# A minibinder and a DUF6884 domain, one mutation at a time

Our starting design was a 73-residue minibinder that laid one helix and one strand against its target, a DUF6884 domain-containing protein from Actinomycetes.

Target sequence: MTLRPPTTRVLAPDQGLIILNCSRRKLVTAAPVEALDLYQGGCVPSAREHFAADPARRARIRILSGAHGLLRPETLISTYDHRLTTRAAAARLHERTVAAQLDTELADAPSLRHVLILVEPLYLHALQRVFDHSARFGQITIIPDPRAWCDGVPYLRDWGWA

Starting design: MTEEDERVRKAFMALFLLFLEALFANHNGSPAVPAIKRAMQQVLDDNSDLGITLDLKVGDDGDRWVLDFHPKN

Co-folded model of the target and the binder:
């Protein structure tokens, strides 16, 4: 991996967005919990720990769910058993739900320039809308392994989100 | 959107779609991966005047993939 030089300034929370994959392993609970607490696999536990003392940047996490589209970390959800299994299902999730969610993300954060994506290849089909806006971004990073948090950390360090 | 912004968008989408094809080809053991990588390099070469940089990584042992796009600012 070739690291870019650090920026001369730390990115504000609204300048970055982190998209993680949901995981099959989920907290066993009868009550709804925050999405950031529900997923026990993949990168979500590591991201929760990384931002434990930084709620403003923690709020910039999105979890891509086959059932819910993009979830904010504080959204209360119940456990579920649903995963995308085909490119067509991922494309339908994009069309029905995720494209509009991404449009809202950009409208709510007009300074957003940097996106880090750690999402498995099949689920990447649900994120195509990001690339309709690509000319406005300073960086889009795709790591197509939902468990590879360590590969994403250098990019967060470059943002000053270490 | 400017004509240059549209060229950037088209180059990004092409690289993204080729990257996905390479991932699925690699997963399936297809011999097409080198040809897809060459097609990605061709997109970069055809658009070298736009100042787009791409870091495409294969892991140290050949099993990691990263696509890191830096569109022209």
């Amino acid at each position: 991996m070739t690291l870019r030089p650090p920026t001369t300034r730390v990115l504000a929370p609204d300048q970055g967005l982190i998209i993680l994959n949901c995981s099959r392993r989920k907290l066993v609970t009868a009550a709804p919990v925050e999405a950031l607490d529900l997923y026990q696999g993949g990168c979500v536990p590591s991201a929760r720990e990384h931002f434990a003392a930084d709620p403003a940047r923690r709020a910039r996490i999105r979890i891509l769910s086959g059932a819910h589209g993009l979830l904010r970390p504080e959204t209360l959800i119940s456990t579920y058993d649903h995963r995308l299994t085909t490119r067509a299902a991922a494309a339908r999730l994009h069309e029905r739900t995720v494209a509009a969610q991404l449009d809202t993300e950009l409208a709510d954060a007009p300074s957003l320039r940097h996106v880090l994506i750690l999402v498995e290849p099949l689920y990447l089909h649900a994120l195509q809308r990001v690339f309709d806006h690509s000319a406005r971004f300073g960086q889009i990073t795709i790591i197509p392994d939902p468990r590879a948090w360590c590969d994403g950390v250098p990019y967060l360090r470059d943002w000053g989100w270490a | 959107m400017t004509e240059e912004d549209e060229r950037v968008r088209k180059a990004f989408m092409a690289l993204f779609l080729l990257f996905l094809e390479a991932l699925f080809a690699n997963h399936n053991g297809s011999p097409a991966v080198p040809a897809i990588k060459r097609a990605m390099q061709q997109v970069l070469d055809d658009n070298s005047d736009l100042g787009i940089t791409l870091d495409l990584k294969v892991g140290d042992d050949g099993d990691r993939w990263v696509l890191d796009f830096h569109p022209k600012n």

The binder's first helix set F12, M13, F16 and L20 against a largely hydrophobic patch around target L124 and F131. Its second strand ran alongside a target strand, with backbone hydrogen bonds from binder L67 to target I142 and from binder F69 to target I140.

No affinity experiments lie behind what follows; the structures and outcomes are all computed predictions. Each candidate carried one mutation and was compared with the best design up to that point, which I'll call the reference.

## Candidate 1: W65F

We began on the binder's second strand, where W65, resting on target P144, became phenylalanine. From what the model said, W65F likely diminished binding greatly, and the starting design remained the reference.

F65 kept P144 and added packing and a backbone hydrogen bond with target I142. But the pose shifted, and the binder's helix lost contact with target D132 and A135, which may have outweighed those gains.

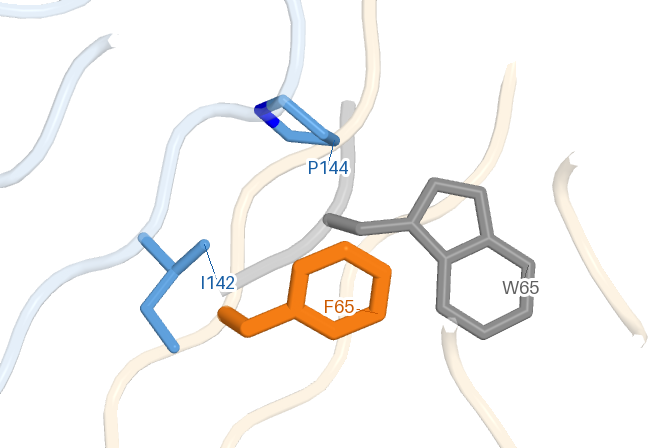
W65F beside target I142 and P144, with the old binder overlaid on the new pose, the old side chain gray, the new one orange and target residues blue. Each close-up shows one of several predicted models, with close polar atoms joined by dashes; some don't hold up in repeat predictions, and the text doesn't count them.

## Candidate 2: F19T

On the binder's helix, F19 also touched target P144, and here it became threonine. Our model estimated that F19T sharply diminished binding, so it was set aside.

The binder could not be placed reliably, leaving no new contacts to interpret. Plausibly, a small polar side chain could not cover the nonpolar surface that the ring had reached.

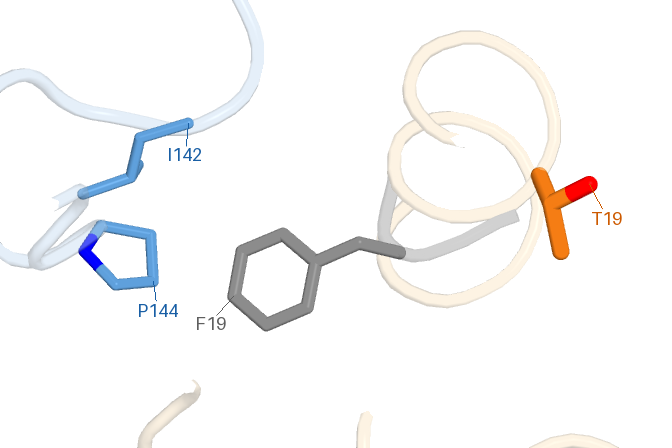
F19T overlaid on the earlier design's pose, near target I142 and P144.

## Candidate 3: D68T

Binder D68 hydrogen-bonded to target Q139 and T141 and lay against target Y155. With threonine in its place, the predicted interface was far better than that of the reference, and D68T was carried forward.

T68 kept the bond to T141 and nestled against Q139, while binder V66 gained target Y155. Threonine favors strands, and it probably helped by offering a hydrogen bond without bringing a charge into the interface.

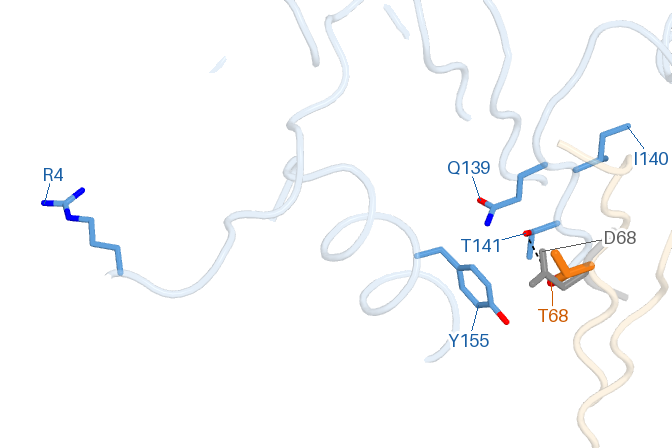
D68T among target R4, Q139, I140, T141 and Y155.

## Candidate 4: R9L

Next, leucine replaced binder R9, a helix residue that formed a salt bridge with target D132. When assessed, this binder was predicted to underperform the reference by a wide margin, and it was dropped.

L9 still touched D132 but could not pair with its charge. A greasy side chain was presumably a poor neighbor for that carboxylate.

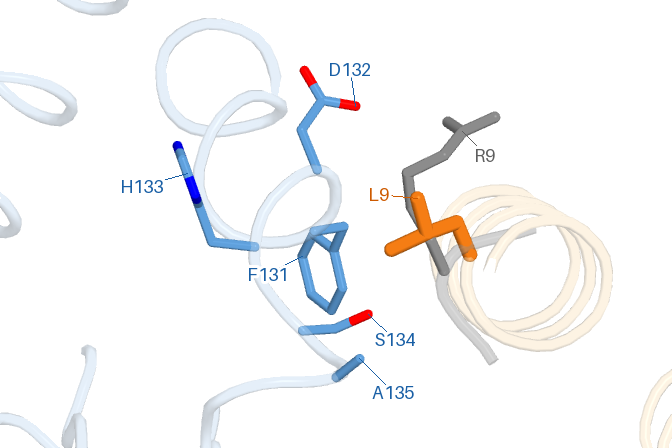
R9L beside the target stretch from F131 to A135.

## Candidate 5: V66I

On the binder's strand, V66 sat against target I143 and Y155, and isoleucine lengthened it by one carbon. According to the model, V66I likely had little effect on binding, so valine stayed.

I66 held both contacts and also reached target D151. Both residues are hydrophobic and branched at the beta carbon, which may explain why they served about equally.

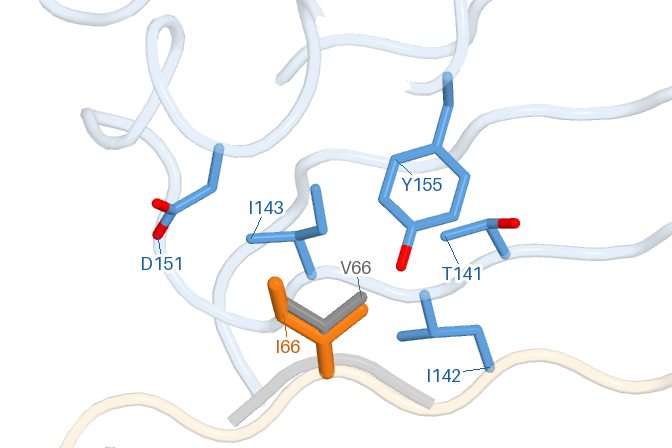
V66I with target I143, D151 and Y155 among its neighbors.

## Candidate 6: W65F

Binder W65, still resting on target P144, again became phenylalanine, now alongside T68. Our model estimated that W65F boosted binding, and the double mutant became the reference.

The pose shifted. F65 lay against target F131 and I142 and made a backbone hydrogen bond to I142, originally the partner of binder L67, suggesting that the strand had slid by two residues. Binder F12 gained target F131 and I140, while binder R64 lost its salt bridge to target D151.

Notice that only D68T separated this design from candidate 1. Perhaps threonine suited the shifted strand better than aspartate did.

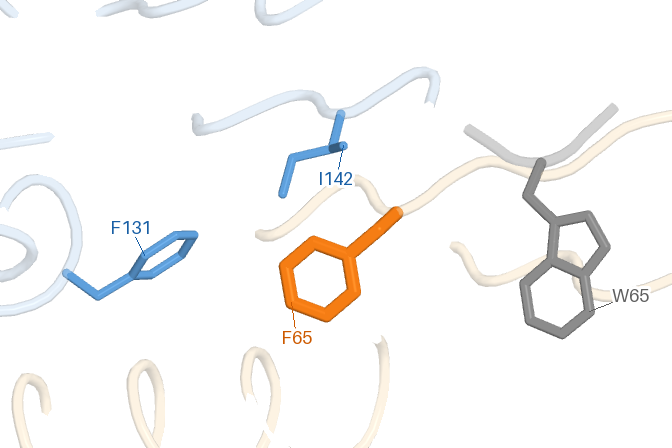
W65F beside target F131 and I142, with the old binder overlaid on the new pose.

## Candidate 7: R9E

This mutation reversed the charge of binder R9, the salt-bridge partner of target D132. The modelled interface for R9E was about as good as that of the reference, and arginine was retained.

E9 touched target D132 through A135, and binder E21 gained a salt bridge to target R87. That may have compensated, or position 9 may have needed polarity more than a particular charge.

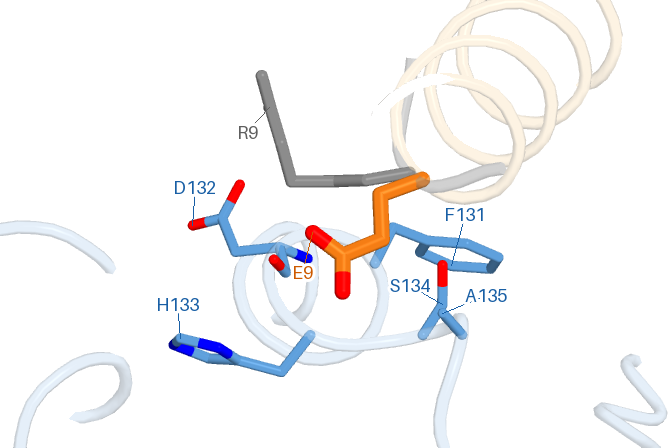
R9E alongside target F131, D132, H133, S134 and A135.

## Candidate 8: F65Y

Here a hydroxyl was added to binder F65, which contacted target F131 and I142 and bonded to the I142 backbone. On assessment, the binder was predicted to fall far short of the reference, so phenylalanine stayed.

Y65 only grazed target I142, I143 and P144. The likely difficulty was fitting a polar group into a hydrophobic site.

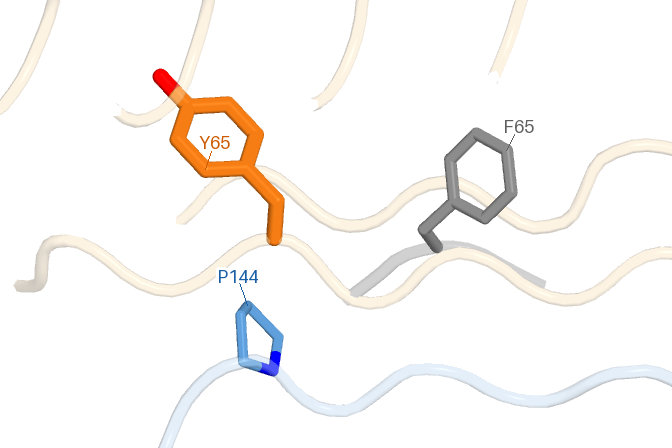
F65Y near target P144, with the old binder overlaid on the new pose.

## Candidate 9: D5Q

Near the beginning of the binder's helix, D5 leaned on target A135, and it became glutamine. From what the model said, D5Q likely weakened binding a great deal, and it was not kept.

Q5 found no lasting contact, the pose shifted, and binder F12 lost target F131 and S134. The short, acidic aspartate may have steadied this end of the helix, though one variant could not separate length from charge.

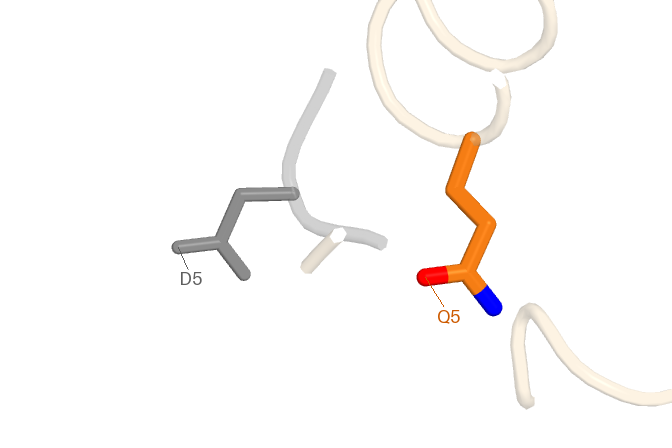
D5Q, with the old binder overlaid on the new pose and no target residue near enough to draw.

## Candidate 10: T68S

In the reference's pose, binder T68 hydrogen-bonded to target Q139, and serine removed its methyl group. Our model estimated that T68S left binding about the same, so the reference stood.

S68 made the same bond, suggesting that a small, neutral hydroxyl side chain mattered more here than branching did.

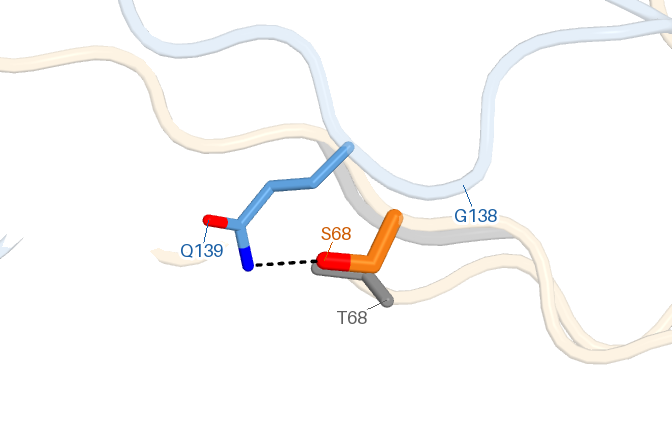
T68S next to target G138 and Q139.

## Candidate 11: V66L

Binder V66, by now lying against target Q139, T141 and Y155, became leucine. The predicted interface for V66L was worse than that of the reference, and valine stayed.

L66 touched the same three residues, but binder T68 lost its hydrogen bond to Q139. Leucine branches farther from the backbone than valine or isoleucine, and may have supported the strand less well.

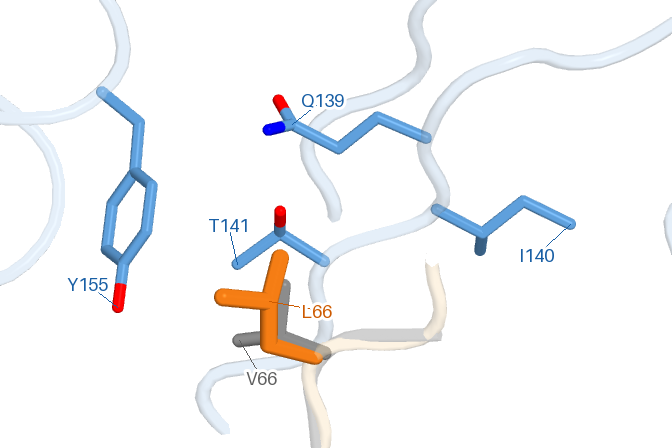
V66L facing target Q139, I140, T141 and Y155.

## Candidate 12: V66T

The same binder valine, with the same three target neighbors, next became threonine. When assessed, this binder was expected to underperform the reference badly, and it was discarded.

T66 touched target I143 and Y155, and binder L67 bonded to the backbone of target I142 again, as though the strand had slipped back. Threonine has nearly valine's shape, so this position apparently needed hydrophobicity as well as branching.

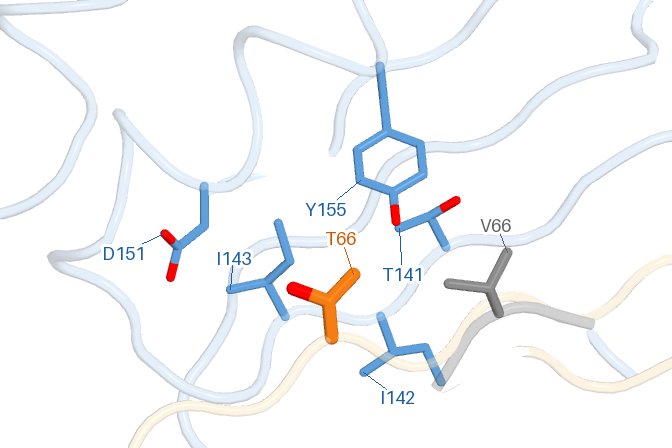
V66T near target T141, I143, D151 and Y155, with the old binder overlaid on the new pose.

## Candidate 13: F16M

In the middle of the binder's helix, F16 contacted target L124, Q128, F131 and I142, and methionine took its place. By the model's account, F16M likely diminished binding, so the ring was retained.

M16 reached only Q128 and F131, and binder L20 and F24 lost target H125 and P121, respectively. A slim, flexible chain probably could not span the patch as a broad ring did.

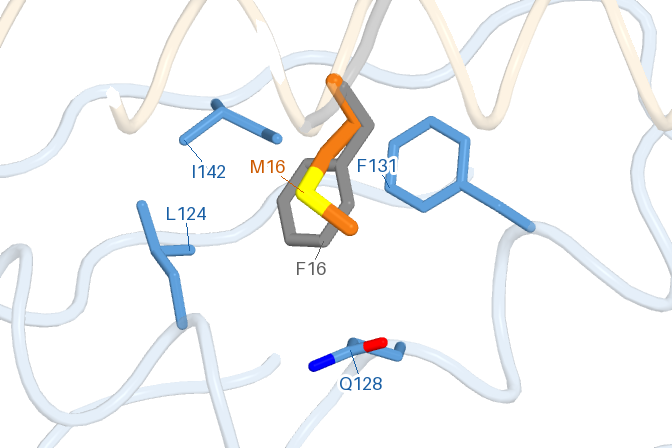
F16M among target L124, Q128, F131 and I142.

## Candidate 14: F69R

At the end of the binder's strand, F69 touched target A135 and made a backbone hydrogen bond with target G138. It became arginine. Our model estimated that F69R boosted binding, and it joined D68T and W65F in the reference.

R69 kept the G138 bond and added one to the backbone of A135. Elsewhere, binder L67 gained target F131, although binder R9 lost its salt bridge and F12 lost some packing. Arginine likely suited this spot because it could donate a hydrogen bond to a carbonyl at the end of a target helix.

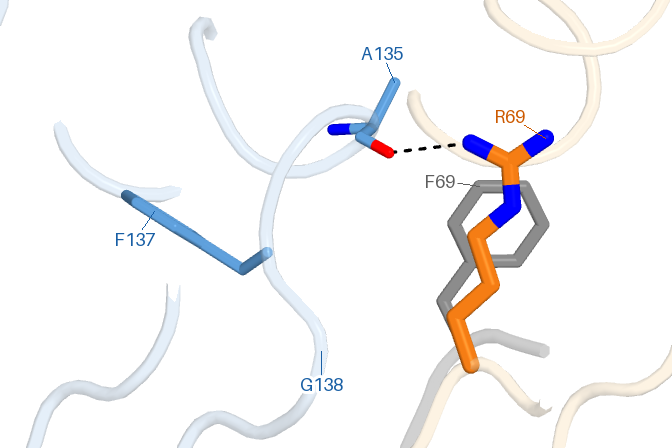
F69R beside target A135, F137 and G138.

## Candidate 15: F24E

Binder F24, at the far end of the helix, lay against target R87 and was changed to glutamate. The computed interface for F24E roughly equalled that of the reference, so phenylalanine stayed.

E24 formed a salt bridge with R87, while binder L67 lost target F131. Pairing with the arginine's charge seemed to be worth about as much as laying a ring against it.

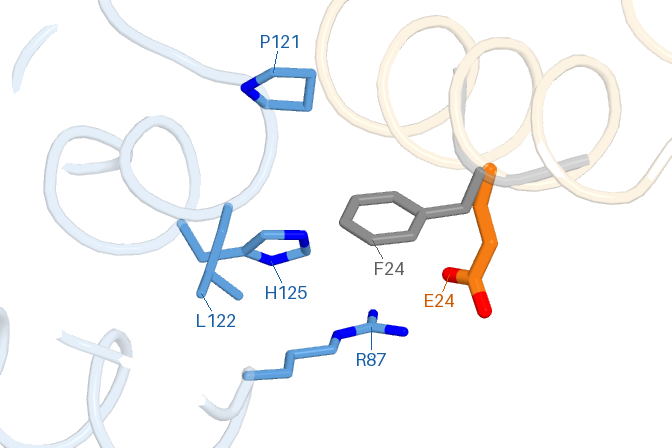
F24E with target R87, P121, L122 and H125.

## Candidate 16: R9Y

Binder R9, still touching target D132 without a salt bridge, became tyrosine. Once assessed, the binder was predicted to perform far below the reference, and the mutation was dropped.

Y9 met target S134 instead, and the binder took a different pose. As with leucine, a largely nonpolar side chain appeared ill suited to this polar edge.

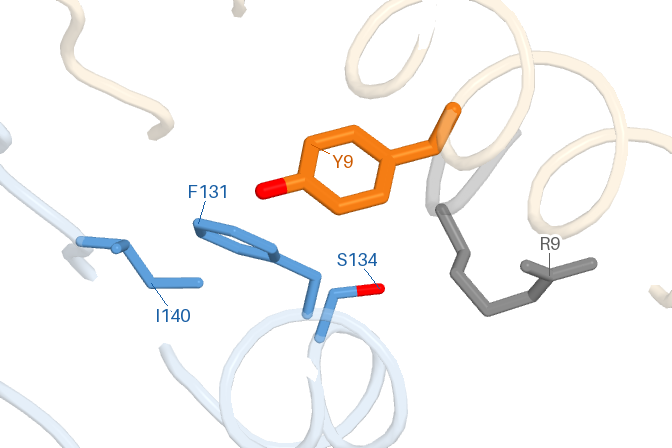
R9Y near target F131, S134 and I140, with the old binder overlaid on the new pose.

## The best design and what this target wants

The best design overall was candidate 14, carrying W65F, D68T and F69R. It was predicted to bind far better than the start, and its interface was modelled with confidence.

Final design: MTEEDERVRKAFMALFLLFLEALFANHNGSPAVPAIKRAMQQVLDDNSDLGITLDLKVGDDGDRFVLTRHPKN

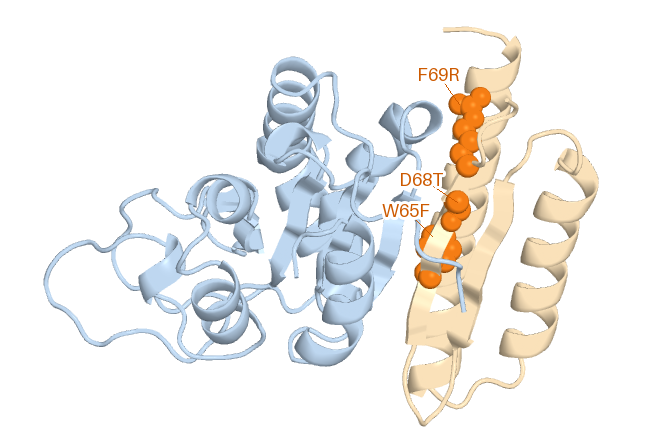
The final complex, with the target pale blue, the binder pale orange and the side chains changed by W65F, D68T and F69R as orange spheres.

So what should you take away? The predictions favored a binder whose helix covered target L124, F131, I142 and P144 with large hydrophobic side chains, notably phenylalanines at binder positions 16 and 19. Toward the helix ends, they favored aspartate at 5, accepted arginine or glutamate at 9, and allowed phenylalanine or glutamate at 24, opposite target R87.

Along the binder's strand, they favored backbone pairing with target G138, I140 and I142. That went with a small hydroxyl residue at binder position 68, phenylalanine at 65 once D68 had been replaced, a beta-branched hydrophobic residue at 66, and arginine at 69 reaching the backbone of target A135.

They disfavored giving up the binder's rings at 16 and 19, adding a hydroxyl at 65 or 66, and placing leucine at 66, glutamine at 5, or leucine or tyrosine at 9.